# Side-chain replacements in a nanobody against urease subunit gamma

The target is urease subunit gamma from Solirubrobacterales. The site spans several helices and adjoining loops, mixing charged side chains with hydrophobic patches.

Target sequence: MQLTGRETERLLIFAAAELARRRMREGILLSHPDCVALASDVAMEAARAGRSYEEVQDSAAGIVGREQLLSGVAELLEQPLQVEATFGDGSRLVALRGLVRA

Starting nanobody: QVQLQESGGGLVQAGGSLRLSCAASGSKSDYLPITWYRQAPGKQREWVATMFYLYETIYASSVEGRFTLSRDNAKNTVYLQMNSLKPEDTAVYYCNLIRKRGDYWGQGTQVTVSS

Numbering is sequential along each chain rather than following an antibody scheme. All structures and effects on binding here are computed, not measured. Each design makes its replacements in the running best, initially the starting nanobody.

## Design 1: Glu56 to Arg

Glu56 to Arg, placed in the running best, shifts predicted binding unfavorably. In CDR2, Glu56 forms a salt bridge with target Arg21 but lies near the acidic Glu18 and Asp41. Arginine reverses this, pairing with Glu18 while facing Arg21's positive charge. The Arg21 pairing appears to be the more valuable.

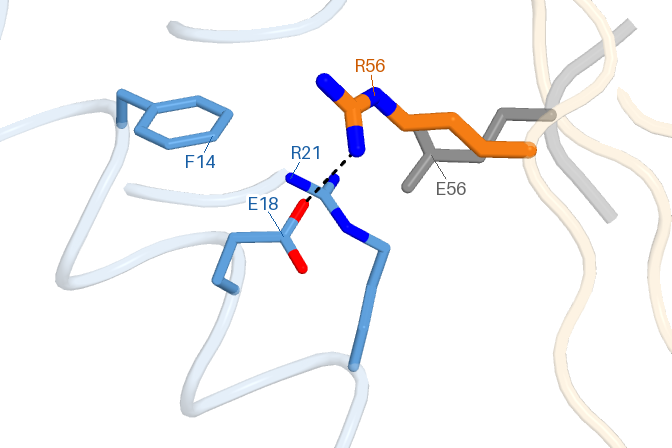
Glu56 to Arg near target Phe14, Glu18 and Arg21, with the old side chain gray, the new one orange and target residues blue. Throughout, dashed lines are the polar contacts of just the one model drawn; the text goes by what most predictions agree on, which may be fewer bonds.

## Design 2: Tyr31 to Ser and Phe52 to Tyr

This pair is a predicted loss for binding. Tyr31 in CDR1 rests against target Glu55 and Asp58, whereas serine only grazes Arg51 and Ser59. In CDR2, Tyr52 adds a hydrogen bond to the backbone of target Ile63 but gives up phenylalanine's contact with Met24. Either loss of packing could be responsible.

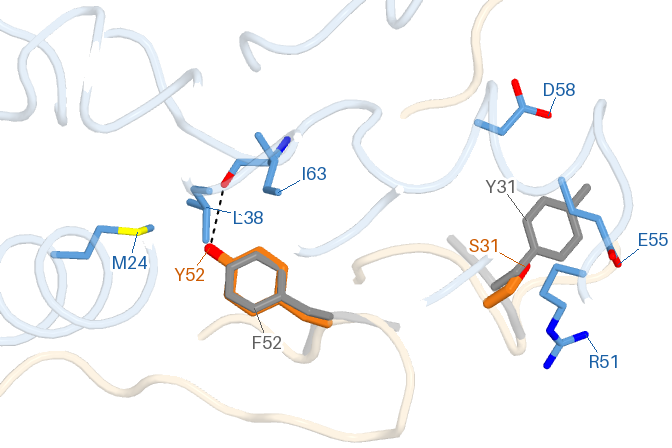
Tyr31 to Ser and Phe52 to Tyr, with target Met24, Glu55, Asp58 and Ile63.

## Design 3: Tyr53 to Glu and Glu56 to Trp

Calculations indicate that these replacements disfavor complex formation. Tyr53 in CDR2 covers target Glu45, Ala46 and Ala49 and hydrogen-bonds to Arg51; glutamate keeps only Arg51, now as a salt bridge. Trp56 reaches target Leu38, Val42 and Ile63 but cannot pair with Arg21's charge. The binder also shifts, pulling its Thr35 off target Arg101.

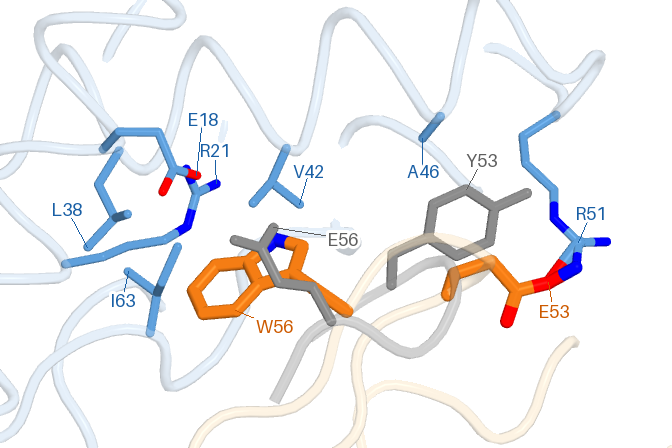
Tyr53 to Glu and Glu56 to Trp, with target Arg21, Leu38, Val42, Arg51 and Ile63.

## Design 4: Tyr31 to Ile

In the Tyr31 to Ile variant, modelled binding is weaker than in the running best. Isoleucine finds no lasting contact in place of target Glu55 and Asp58. Despite some new packing elsewhere, binder Thr35 and Tyr37 lose their hydrogen bonds to target Arg101 and Glu67, respectively. Tyrosine's reach may help seat the wider interface.

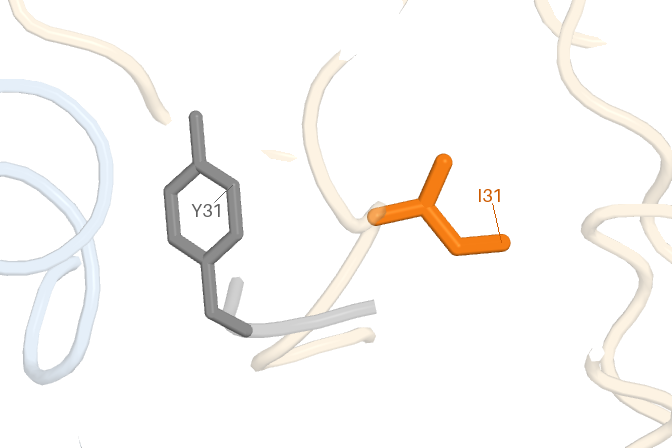
Tyr31 to Ile, with the old binder laid onto the new pose and no target residue close enough to draw.

## Design 5: Tyr31 to Phe and Ile58 to Arg

Against the running best, this variant loses on predicted affinity. Its position on the target is too uncertain to read contacts. Phe31 lacks tyrosine's hydroxyl, while Arg58 puts a positive charge where CDR2's isoleucine lies against target Arg21, Met24 and Arg25. Repulsion is plausible but not isolated.

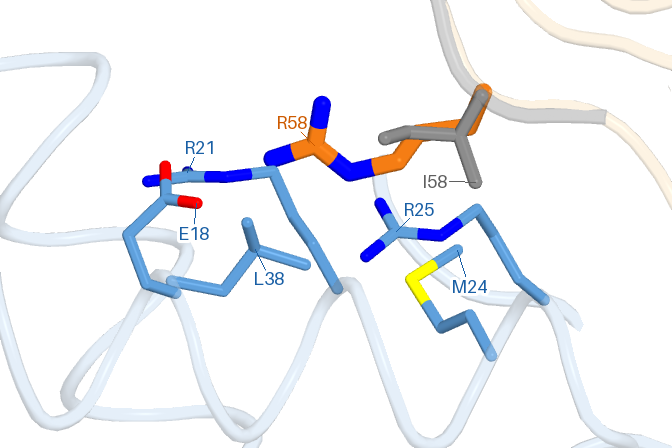
Ile58 to Arg, laid onto the earlier design's pose, with target Arg21, Met24 and Arg25.

## Design 6: Ile58 to Thr and Lys100 to Glu

Together, these replacements shift predicted binding sharply downward, leaving no reliable pose. Threonine makes a hydrophobic contact position more polar. Lys100 in CDR3 only brushes target Glu54 and Asp58, but glutamate there could be repelled by both.

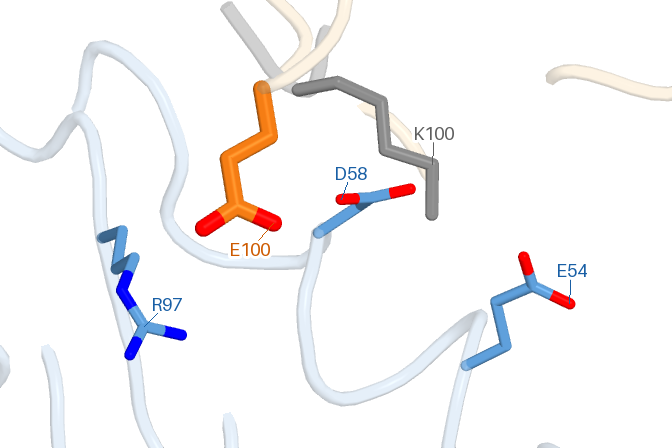
Lys100 to Glu, with target Glu54, Asp58 and Arg97.

## Design 7: Thr35 to Ile and Ile58 to Val

This combination is a computed loss for binding. Isoleucine at CDR1 position 35 still touches target Arg101 but lacks the hydroxyl that bonded to it. Val58 keeps target Arg21 and Arg25 while letting go of Met24. Framework Arg45 also loses its hydrogen bond to the backbone of target Ala102. This design cannot separate the two replacements' effects.

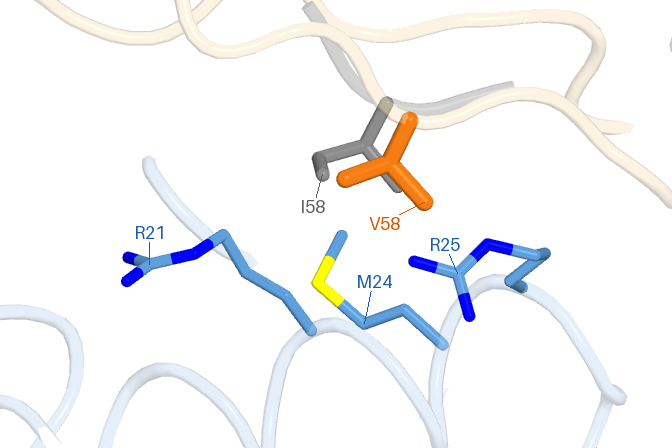
Ile58 to Val, with target Arg21, Met24 and Arg25.

## Design 8: Thr35 to Phe

Calculations indicate that Thr35 to Phe strongly disfavors complex formation. No dependable pose emerges. Threonine both touches and hydrogen-bonds to target Arg101; phenylalanine cannot make that bond and is probably too bulky for the space.

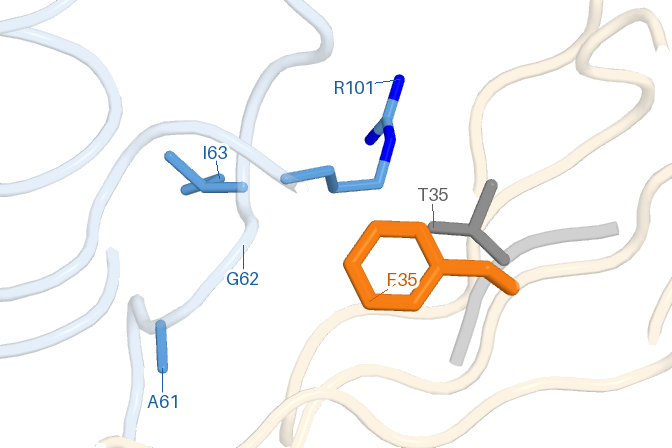
Thr35 to Phe, with target Ala61, Gly62, Ile63 and Arg101.

## Design 9: Leu32 to Lys and Thr50 to Trp

In this variant, predicted binding is about as strong as in the running best, which stays unchanged. Lys32 in CDR1 loosens leucine's contact with target Asp58. In CDR2, Thr50 hardly reaches target Arg101, whereas tryptophan lies against Ala60, Gly62 and Ile63 and hydrogen-bonds to the Ala61 and Gly62 backbone. The binder moves, however, breaking the hydrogen bonds from its Thr35 to target Arg101 and its Tyr37 to target Glu67. Gains and losses seem to cancel.

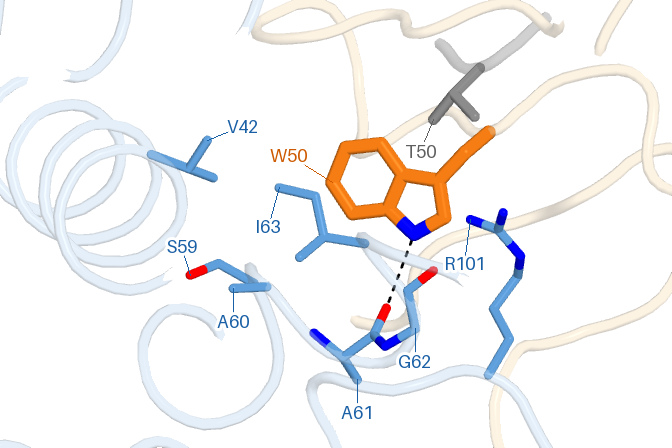
Thr50 to Trp, with target Ala60, Ala61, Gly62, Ile63 and Arg101.

## Design 10: Asp30 to Gln and Thr50 to Tyr

Against the running best, this variant loses heavily on predicted affinity. Its placement is unresolved. Neutral glutamine cannot keep the salt bridge between CDR1's Asp30 and target Arg51. Tyrosine may also fit poorly, though bulk alone is an unconvincing explanation, since the design carrying Trp50 holds level.

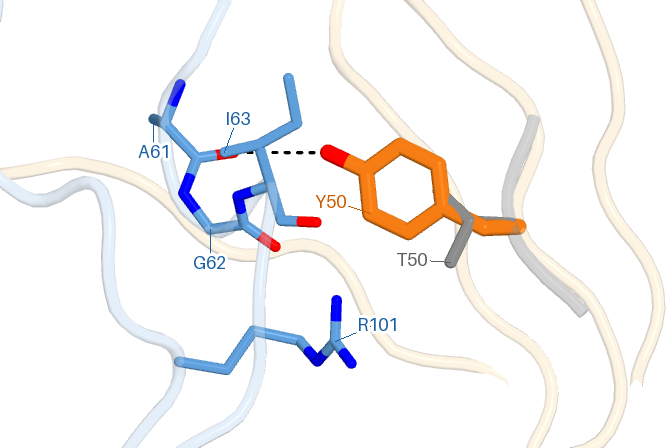
Thr50 to Tyr, with target Ala61, Gly62, Ile63 and Arg101.

## Design 11: Ile58 to Trp

Ile58 to Trp, placed in the running best, lowers predicted binding. There is no trustworthy pose to inspect. The large ring may not fit where isoleucine nestles against the target helix bearing Arg21, Met24 and Arg25.

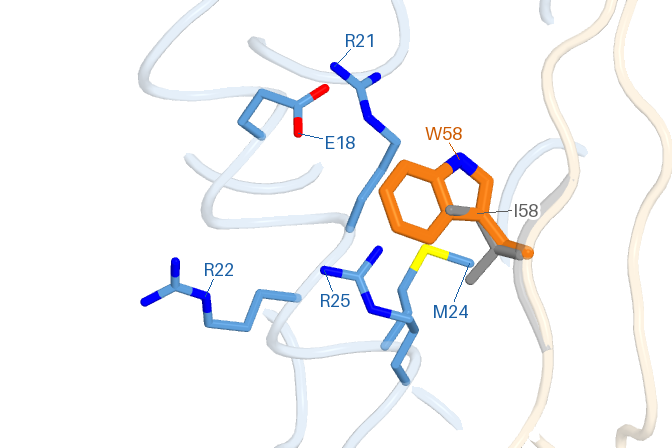
Ile58 to Trp, laid onto the earlier design's pose, with target Arg21, Met24 and Arg25.

## Design 12: Thr35 to Glu and Tyr53 to Met

This pair is a large predicted loss for binding, with no well-defined pose. Glutamate might seem a natural partner for target Arg101, but it is longer than threonine and may not fit. Methionine removes both Tyr53's ring and its hydrogen bond to target Arg51.

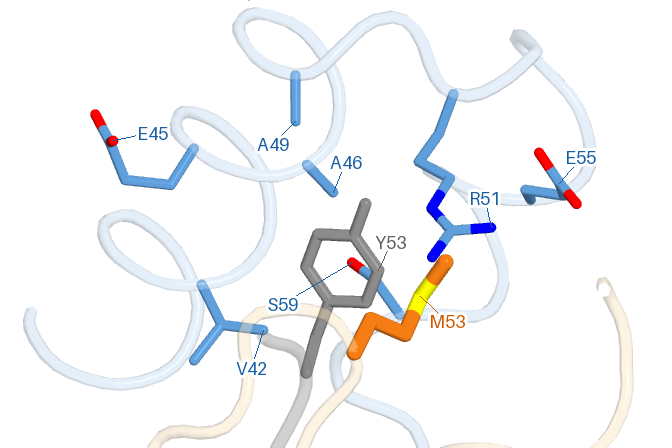
Tyr53 to Met, with target Glu45, Ala46, Ala49 and Arg51.

## Design 13: Leu32 to Phe and Thr35 to Ser

Calculations indicate that these replacements disfavor complex formation. The contacts do not explain why. Phe32 still meets target Asp58, Ser35 keeps both packing and hydrogen bonding with target Arg101, and binder Tyr31 even gains a hydrogen bond to target Glu55.

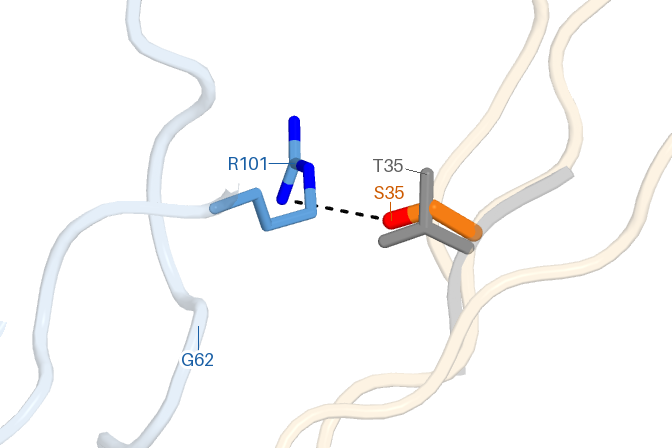
Thr35 to Ser, with target Gly62 and Arg101.

## Design 14: Asp30 to Trp and Thr35 to Glu

In this variant, modelled binding is much weaker than in the running best. The complex has no reliable arrangement. Tryptophan removes the charge that pairs with target Arg51, and glutamate again displaces the compact threonine beside target Arg101. Both are plausible costs, but neither is tested alone.

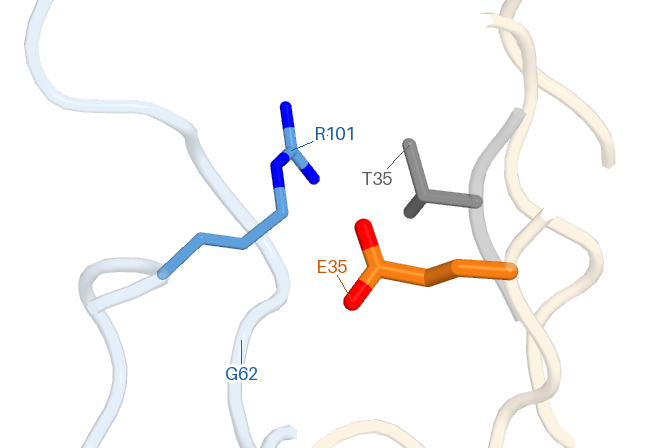
Thr35 to Glu, with target Gly62 and Arg101.

## Design 15: Leu54 to Val

Against the running best, the Leu54 to Val variant wins on predicted affinity and is carried forward. Leucine in CDR2 only skims target Glu45 and Ala49, while valine settles against Glu45. Binder Tyr31 gains target Arg51, binder Pro33 gains target Ala60, and binder Glu56 no longer sits close to target Asp41. The shorter, branched side chain may let the loops seat more snugly.

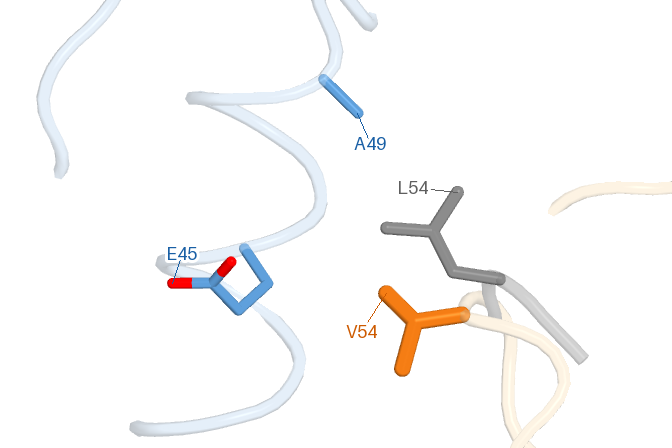
Leu54 to Val, with target Glu45 and Ala49.

## Design 16: Phe52 to Met

Phe52 to Met, placed in the running best, shifts predicted binding far downward. Methionine keeps the contact with target Ile63 and adds Leu38, so lost contacts do not account for this. The hydrophobic patch may prefer a rigid, flat ring to a flexible chain.

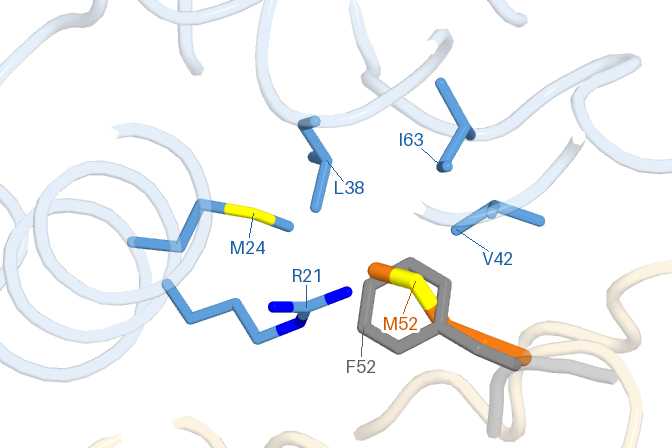
Phe52 to Met, with target Leu38, Val42 and Ile63.

## Design 17: Pro33 to Val and Ile98 to Val

This pair is a predicted gain for binding, and both replacements join the running best. In CDR1, Pro33 touches target Ser59 and Ala60, whereas valine lies against Gly62 and Ile63. In CDR3, Val98 keeps isoleucine's contacts with target Ala61 and Gly62 and also reaches Arg101. Binder Asp103 now meets target Arg101 and hydrogen-bonds to the Ala102 backbone, though framework Trp47 leaves target Gln68. Compact side chains may suit this loop's exposed backbone, but the credit belongs to the pair.

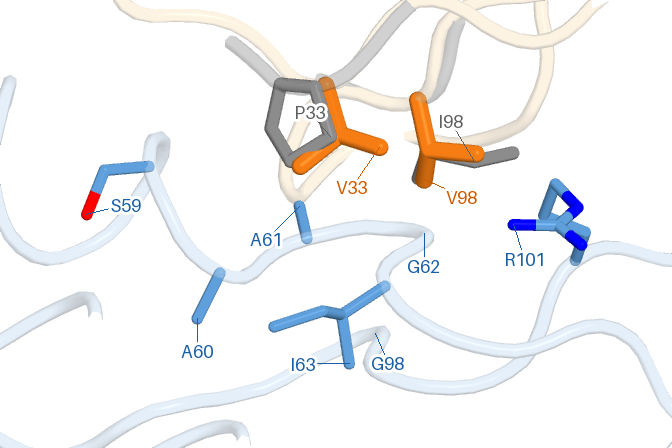
Pro33 to Val and Ile98 to Val, with target Ser59 through Ile63 and Arg101.

## Design 18: Tyr55 to Thr and Ile58 to Val

Calculations indicate that these replacements favor complex formation, and both are kept. Tyr55 in CDR2 has no consistent partner, while threonine contacts target Glu45. Val58 again holds target Arg21 and Arg25 without Met24. Framework Trp47 and Ser61 now pack against target Arg25, and framework Glu64 forms a salt bridge with it, suggesting a closer approach. Val58 also appears in the weaker design 7, so its value may depend on its companions.

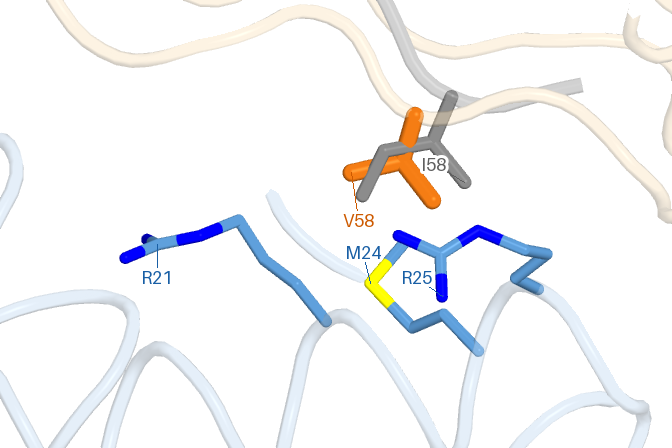
Ile58 to Val, with target Arg21, Met24 and Arg25.

## Design 19: Phe52 to Val and Asn96 to Tyr

In this variant, predicted binding is far weaker than in the running best. Val52 still touches target Val42 and Ile63, but with a smaller side chain. In CDR3, Asn96 scarcely meets target Arg101; tyrosine packs against it and hydrogen-bonds to the Ala102 backbone. Meanwhile, framework Arg45 loses its own bond to that backbone, and framework Tyr37 loses target Glu67. Tyrosine may be displacing useful contacts, and losing the Phe52 ring may add to the cost.

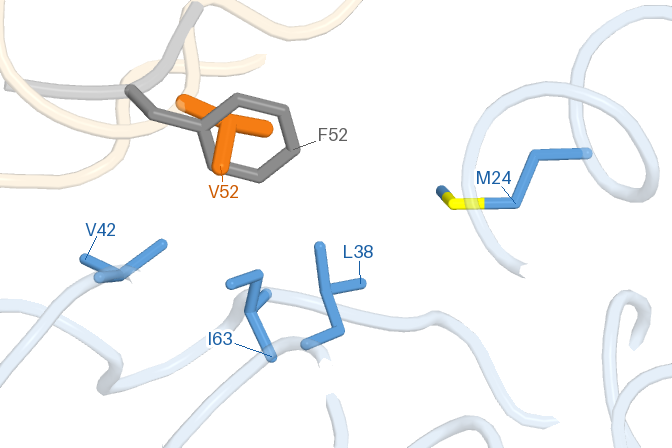
Phe52 to Val, with target Met24, Leu38, Val42 and Ile63.

## What this target wants from a binder

The overall best is design 18, carrying Pro33 to Val, Leu54 to Val, Tyr55 to Thr, Ile58 to Val and Ile98 to Val. Its interface is modelled with confidence, and its predicted binding is far better than the starting nanobody's.

Final sequence: QVQLQESGGGLVQAGGSLRLSCAASGSKSDYLVITWYRQAPGKQREWVATMFYVTETVYASSVEGRFTLSRDNAKNTVYLQMNSLKPEDTAVYYCNLVRKRGDYWGQGTQVTVSS

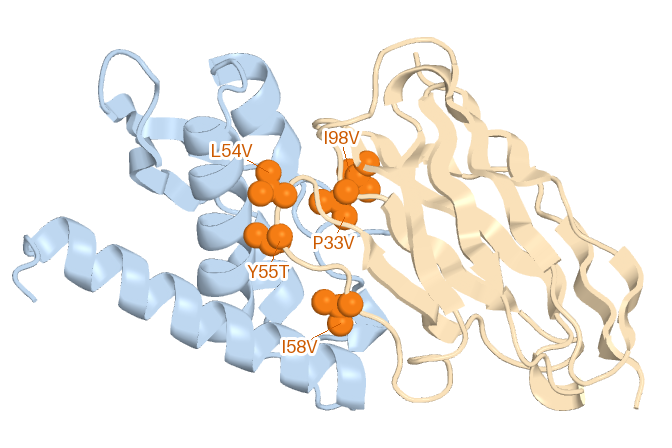
The final complex, with the target pale blue, the binder pale orange and side chains that differ from the start as orange spheres.

The predictions favor keeping the binder's polar contacts to the target's arginines: Asp30 and Tyr53 with Arg51, Glu56 with Arg21, Glu64 with Arg25, and Thr35 and Tyr37 with Arg101. Binder Tyr37 also holds target Glu67, binder Arg45 bonds to the target's Ala102 backbone, and binder Arg99 pairs with target Asp58. Of these binder residues, only Thr35 and Glu56 are replaced individually, so support for the others is less direct.

For packing, the predictions favor aromatic rings at binder positions 31 and 52, with tyrosine along target Glu55 and Asp58 and phenylalanine on target Val42 and Ile63. Elsewhere they lean toward small, branched side chains: Val54 and Thr55 against target Glu45, Val33 and Val98 along the target's Gly62 loop, and Val58 against target Arg21 and Arg25. Only Val54 shows its benefit alone.

They argue against a large ring at binder position 35 or 58, reversing the charge at 56, and giving up the ring at 31 or 52. New contacts that come at the expense of the framework's hydrogen bonds bring no predicted gain in these designs.